# Minibinder substitutions against an Amycolatopsis thioesterase

The target was a thioesterase domain-containing protein from Amycolatopsis.

Target sequence: MTTTTASSRLVPLVRKGSRPSAVLLPGAGGGLGYYLKLAGFLGKTRNVYGIRASGLVAGEGTENRVPDMVDSVVQVLDNAGVEPDLVLGWSMGGVIGWETSRRLAERGVEPSLVMLDTSPFSFAAGDGFADWLLDKIGGMLGPRPDEEAAARVKRVLEGQLTALSDNKVEREYAGRVLYFACAEPEDVREQNLAAWRQLAPDFSAHQVDVDHYSIAKPENFPALREPLAAFLTT

Starting binder sequence: DDDDKYAKNFSENPDSGIIYLQIRKKFAKTPKGRKKGKRIFEKLLKRQQGYDVDDEELDNVDWDNDDDDFYDD

This is the structural model for those sequences.
Amino acid sequence: MTTTTASSRLVPLVRKGSRPSAVLLPGAGGGLGYYLKLAGFLGKTRNVYGIRASGLVAGEGTENRVPDMVDSVVQVLDNAGVEPDLVLGWSMGGVIGWETSRRLAERGVEPSLVMLDTSPFSFAAGDGFADWLLDKIGGMLGPRPDEEAAARVKRVLEGQLTALSDNKVEREYAGRVLYFACAEPEDVREQNLAAWRQLAPDFSAHQVDVDHYSIAKPENFPALREPLAAFLTT
Amino acid sequence: DDDDKYAKNFSENPDSGIIYLQIRKKFAKTPKGRKKGKRIFEKLLKRQQGYDVDDEELDNVDWDNDDDDFYDD
């Protein structure tokens, strides 16, 4: 017997009884599809859930401020009764993961946090960047995308870019943090690392030779596997 | 044609497209594998839509393995 709601954004990717939980938070476009291989890896020891962005399904509204996105994620976790011991996010998903982890820590739930090339700084997208980025993530639309689906993904992405333009991470997180840093551009990498080291007293970093928009793709998971395994066993 | 059969799912859940392509690639090698892939896609899509499908076959898929898995049982 399964109780379902059509409005739930929590997506069980691997669920095998009573085990610790991992929560995956999406990057650009708001989808979970790039995370399947990672979820398989984590799923050997954890129940793995993703929380997709609001707005991908018809009738949902989009979100355009980080505090609102974090409130929404916390509410989804509360409704599902999920208390993660691991949170992971690519890019913006790492910002949401950071702030969500801080909220959970206020009530005694302190997950380990993994971020894939996340910046703590605000980001002001230039003209045309949303369309360029939509093209970069167009594979999530599948083999016969229609205009309505593409428009929904674009609106989600626009909300994400608005949120990042107005956001800066300023508060510490005492939990364990593993950070994967893309090698290029070097100046951005070093700026992000310096900022995160000051914000995260328990911080480990690993450099990966892929670009920001590729690091979460399944074909690049082998580059993350061993540092992630080491982090999870220590 | 499976692409045409699932066109509505792609338009209703844009993320389902990349998932479909990964499943098709993973389960392509035999007719038995392709049937399993189709079941797995449909079950995962229900979870993406918010339906809490409790399913052992879905949860035993080894997504970490590129080659799967007409041998999985």

All structures and changes in binding described here came from computation, not measurement.

## Round 1: p.Asp15Tyr

Asp15, in the binder's second helix, lay against target Gly31, Leu32 and Met140 and hydrogen-bonded to the backbone of Leu32 and Gly33. The predicted result of p.Asp15Tyr was a large setback. The variant could not be placed reliably on the target. A bulky ring probably could not replace a small carboxylate fitted against backbone.

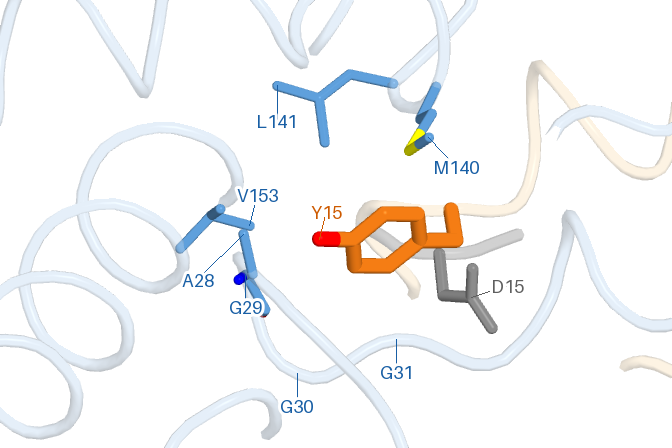
p.Asp15Tyr near target Gly31, Met140 and Val153, with the old side chain gray, the new one orange and target residues blue. Each close-up shows one of several predicted models, with close polar atoms joined by dashes; the description keeps to bonds found in a majority of the models.

## Round 2: p.Arg47Tyr

Arg47, in the binder's third helix, rested on target Pro12 and hydrogen-bonded to its backbone, despite the like charge of target Arg15 nearby. With p.Arg47Tyr, predicted binding worsened sharply. No dependable bound arrangement emerged, suggesting that arginine's contacts mattered more than any repulsion.

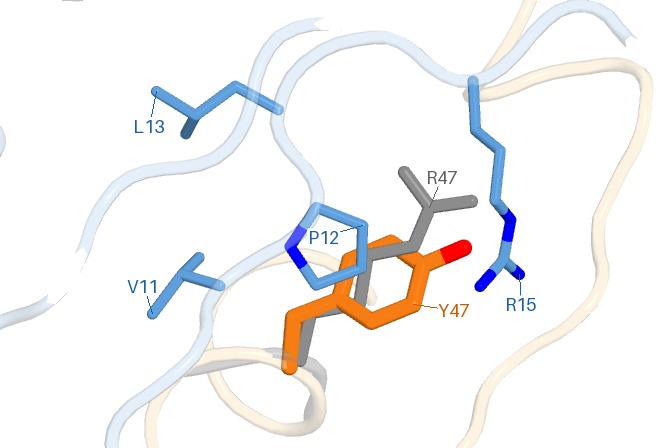
p.Arg47Tyr beside target Pro12 and Arg15.

## Round 3: p.Gln48Met

Gln48, also in the third helix, made a backbone hydrogen bond with target Arg52. Next to the incumbent, still the starting design, p.Gln48Met was predicted to bind better and took its place. Methionine kept that bond and added contacts with target Val11 and Leu32, probably because its flexible, nonpolar side chain suited this hydrophobic patch.

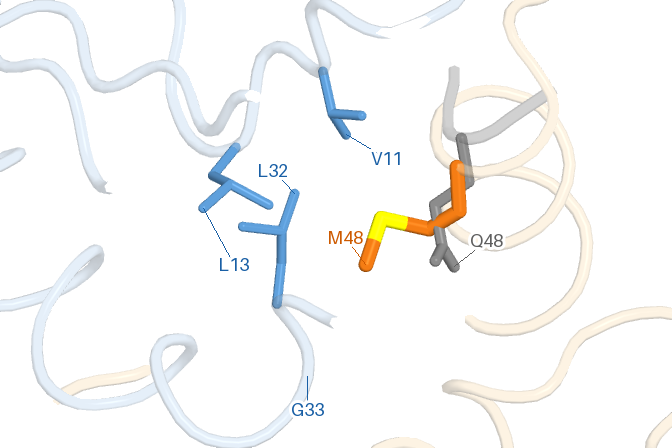
p.Gln48Met near target Val11, Leu13 and Leu32.

## Round 4: p.Val53Asp

Binder loop residue Val53 made a backbone hydrogen bond with target Arg15. When p.Val53Asp was tried, modelled binding held steady, and the incumbent stayed. Aspartate only grazed Arg15. Binder Asp64 gained a salt bridge to target Lys37, while binder Asp4 and Asp59 lost bonds to target Arg144 and Arg15, respectively; these shifts may have offset one another.

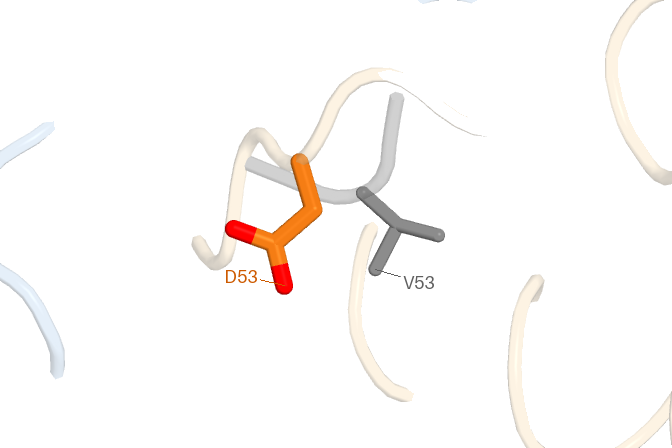
p.Val53Asp, with no target residue close enough to draw.

## Round 5: p.Arg47Lys

This substitution kept the positive charge of binder Arg47, which bonded to target Pro12. In summary, p.Arg47Lys was a major predicted setback. Lysine preserved both the Pro12 contact and the hydrogen bond, but its neighbours shifted: among other changes, binder Met48 traded target Val11 for Leu13, and binder Asp52 lost its salt bridge to target Arg15. Arginine's longer reach and flat guanidinium group may have held this region in register.

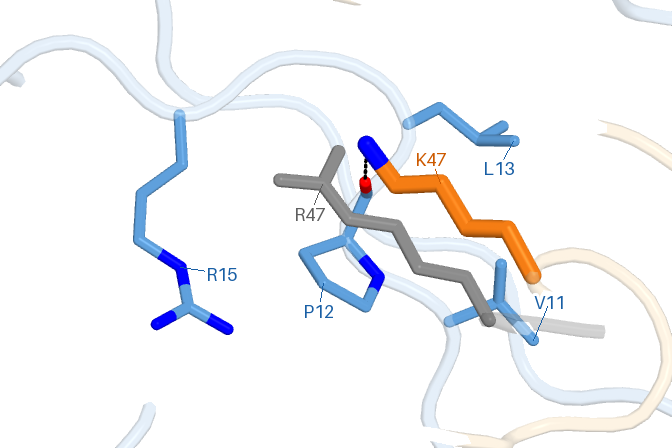
p.Arg47Lys beside target Pro12 and Arg15.

## Round 6: p.Val53Glu

A longer acid replaced binder Val53, whose backbone bonded to target Arg15. Under p.Val53Glu, predicted binding was essentially unchanged, and valine remained. Glutamate hardly reached Arg15, while binder Asp52 picked up a contact with target Pro12. The side chain at position 53 apparently contributed little.

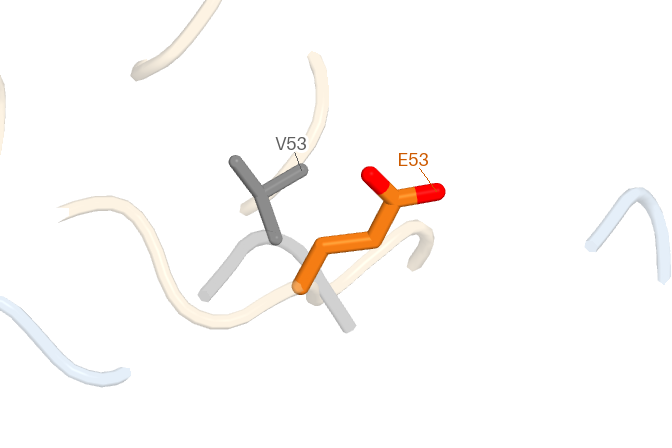
p.Val53Glu, with no target residue within drawing range.

## Round 7: p.Arg47Phe

Here a nonpolar ring replaced binder Arg47 and its hydrogen bond to target Pro12. Compared with the incumbent, p.Arg47Phe was expected to bind far worse. Its position on the target was uncertain. With tyrosine and lysine also costly, the site seemed to need arginine's particular shape and bonding geometry.

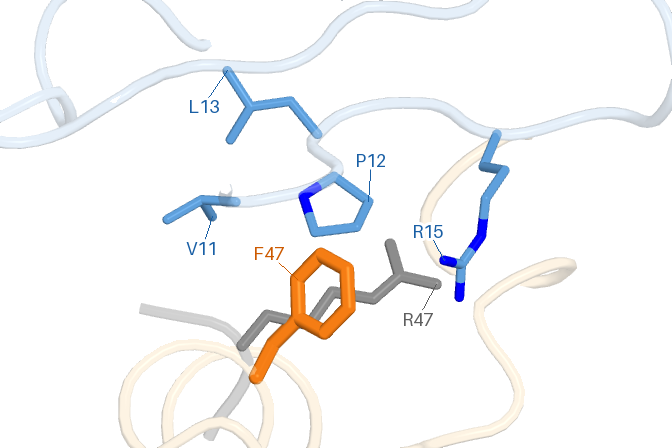
p.Arg47Phe overlaid on the earlier design's pose, beside target Pro12 and Arg15.

## Round 8: p.Asp66Asn

Asp66, in a binder loop, formed a salt bridge with target Lys37. Trying p.Asp66Asn left computed binding about level, so it was not adopted. Asparagine hydrogen-bonded to the same lysine, suggesting that a neutral polar partner sufficed.

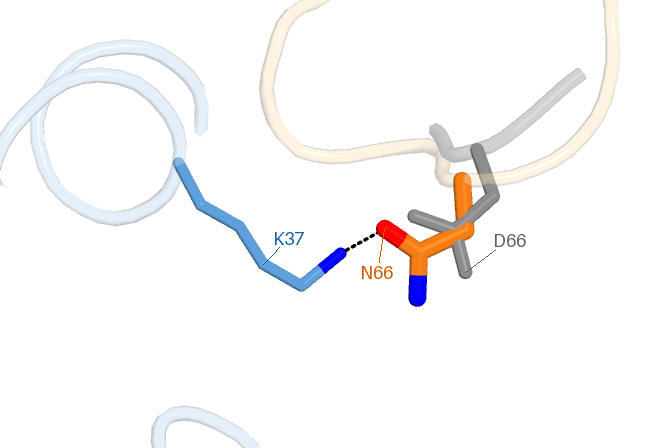
p.Asp66Asn beside target Lys37.

## Round 9: p.Ile18Glu

Ile18, in the binder's second helix, nestled against target Gly33, Tyr34 and Pro218. The prediction for p.Ile18Glu was a severe setback. Glutamate touched Gly33 and Met140 but left Tyr34 and Pro218. Binder Met48 also lost target Leu32 and Arg52, although binder Trp63 and Asp64 gained contacts. Placing a charge in these largely nonpolar surroundings was the likely cost.

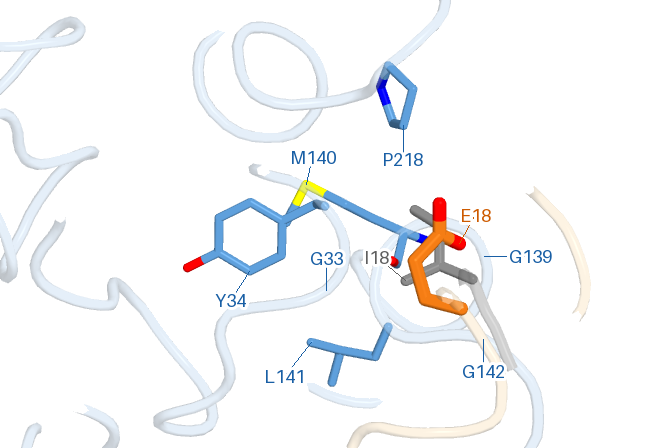
p.Ile18Glu among target Gly33, Tyr34, Met140 and Pro218.

## Round 10: p.Met48Ser

Binder Met48 touched target Val11 and Leu32 and made a backbone bond with Arg52. With p.Met48Ser, modelled binding fell steeply. Serine kept Val11 and the bond but lost Leu32, and binder Pro14 slipped off target Val153. Since glutamine had also trailed methionine, both length and nonpolar character probably counted here.

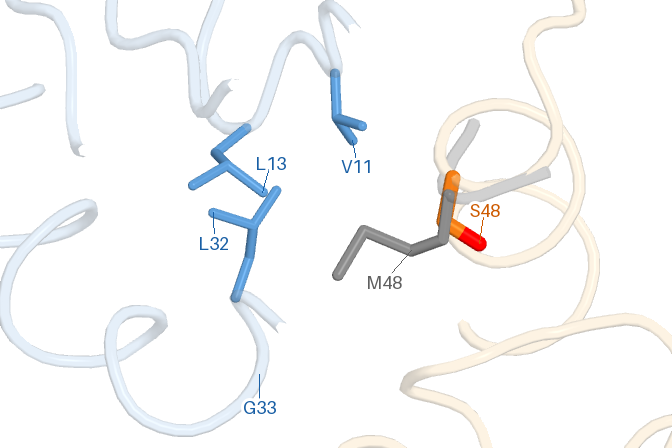
p.Met48Ser near target Val11 and Leu32.

## Round 11: p.Trp63Met

Binder loop residue Trp63 leaned against target Leu36. Relative to the incumbent, p.Trp63Met was predicted to bind much worse. The modelled complex was too uncertain to read contacts from. Methionine may have lacked the broad, rigid surface needed to anchor this loop.

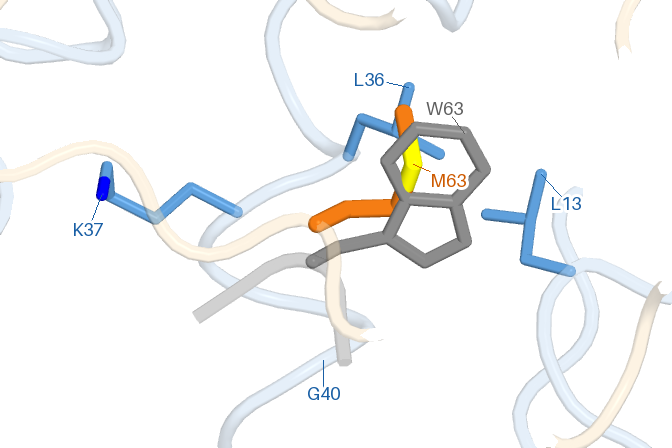
p.Trp63Met overlaid on the earlier design's pose, near target Leu36, Lys37 and Gly40.

## Round 12: p.Asp59Asn

Asp59, in the binder's fourth helix, lay against target Arg15 and hydrogen-bonded to its backbone. On trying p.Asp59Asn, predicted binding dropped, and aspartate stayed. Asparagine kept the hydrogen bond but lost the close packing, and binder Val53 lost its bond to Arg15. The negative charge probably helped beside target Arg15 and Lys16.

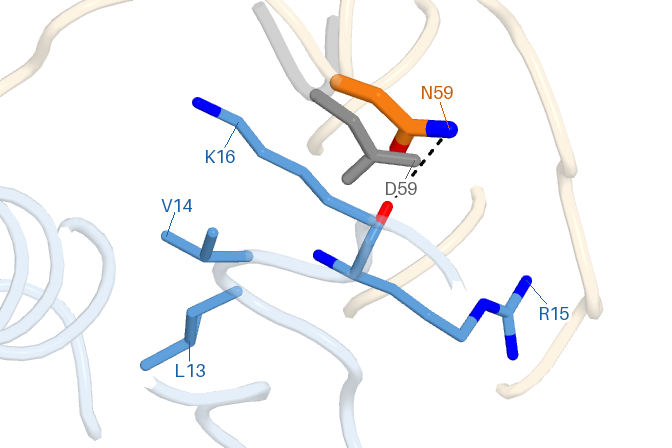
p.Asp59Asn beside target Arg15 and Lys16.

## Round 13: p.Tyr51Asn

Tyr51, in a binder loop, only brushed target Thr2 and Thr4. Computationally, p.Tyr51Asn was a neutral change and was not kept. Asparagine found no consistent partner, while binder Asp15 and Asp52 gained contacts with target Met140 and Pro12, respectively. The ring appeared dispensable.

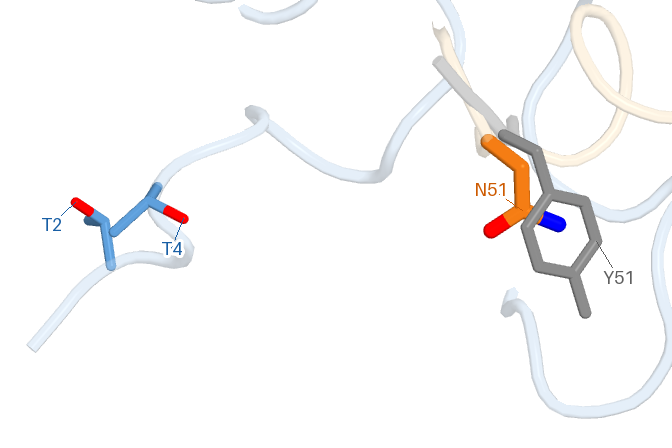
p.Tyr51Asn near target Thr2 and Thr4.

## Round 14: p.Asn60Asp

Asn60, in the binder's fourth helix, made slight contact with target Lys16. With p.Asn60Asp, predicted binding held, leaving the incumbent in place. Aspartate formed a salt bridge with Lys16, but binder Asp64 lost its backbone bond to target Lys37. That loss, or competition from water, may have cancelled the benefit.

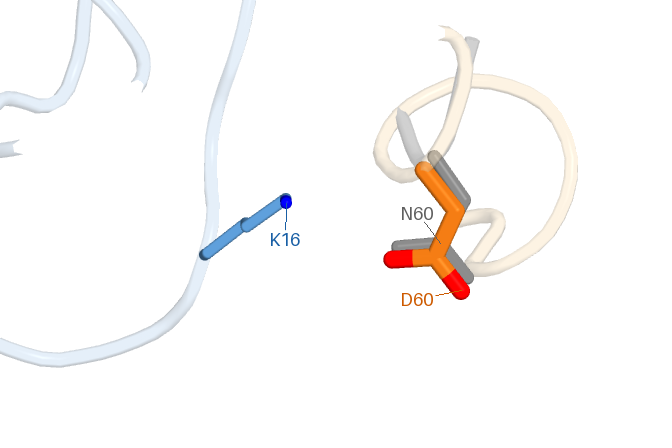
p.Asn60Asp beside target Lys16.

## Round 15: p.Ser11Phe

Ser11, in the binder's first helix, sat against target Asp146. The p.Ser11Phe variant was predicted to bind about as well as the incumbent and did not replace it. Residue 11 now met Asp146 through a backbone-to-backbone hydrogen bond, and binder Asp4 lost its salt bridge to target Arg144. The ring apparently found nothing useful to cover.

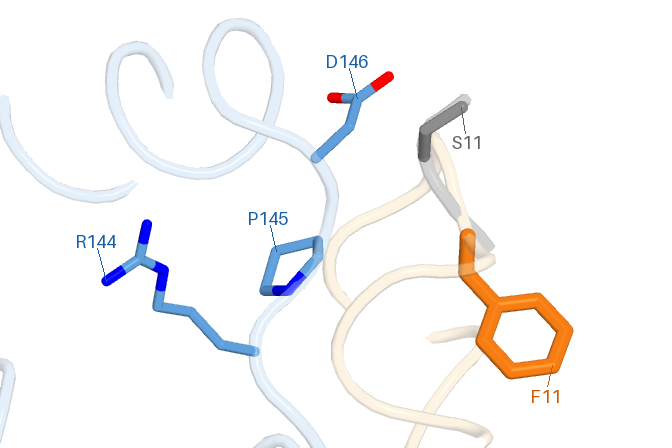
p.Ser11Phe near target Arg144, Pro145 and Asp146.

## Round 16: p.Asn13Tyr

Asn13, in the loop between the binder's first two helices, had no persistent contact with the target. When p.Asn13Tyr was tried, predicted binding rose, and the variant became the incumbent. Tyrosine reached target Val57, and binder Asp1 and Asp3 gained salt bridges to target Arg144. Covering a nonpolar residue plausibly helped, though the more distant bridges may have contributed.

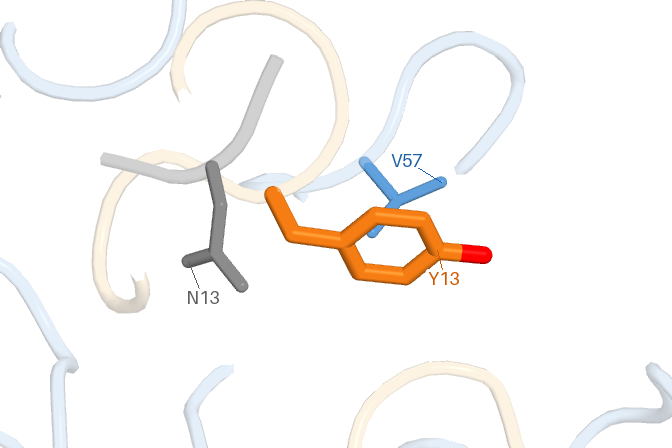
p.Asn13Tyr beside target Val57.

## The resulting design: p.Asn13Tyr/p.Gln48Met

The best design carried these two substitutions. It was predicted to bind far better than the starting design, with a confidently modelled interface.

Final binder sequence: DDDDKYAKNFSEYPDSGIIYLQIRKKFAKTPKGRKKGKRIFEKLLKRMQGYDVDDEELDNVDWDNDDDDFYDD

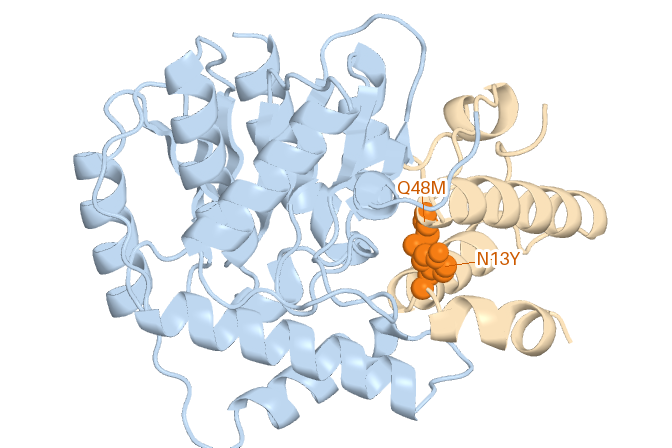
The whole final complex, with the target pale blue, the binder pale orange and the side chains that differ from the start as orange spheres.

## What the predictions favored

Binder positions 15, 18, 47, 48 and 63 appeared to carry the interface. The predictions favored aspartate at 15 against the backbone of target Leu32 and Gly33, a hydrophobic residue at 18 beside target Tyr34, arginine specifically at 47 against target Pro12, and tryptophan at 63 over target Leu36. Binder Pro14, Ile19 and Gln22 also sat in the interface but went untested.

Both predicted gains added nonpolar contact: methionine at binder position 48 against target Val11, and tyrosine at 13 against target Val57. Met48's contact with target Leu32 was absent from the final model, so its importance was less certain.

Charge mattered selectively. The predictions preferred aspartate to asparagine at binder position 59, near target Arg15, but extra acids at 53 or 60 brought no gain, and 66 tolerated a neutral amide. Positions 11 and 51 also accepted the substitutions tried.

The predictions argued against a bulky ring at binder position 15, an acid at 18, aromatics or even lysine at 47, a short polar side chain at 48, and a slimmer one at 63.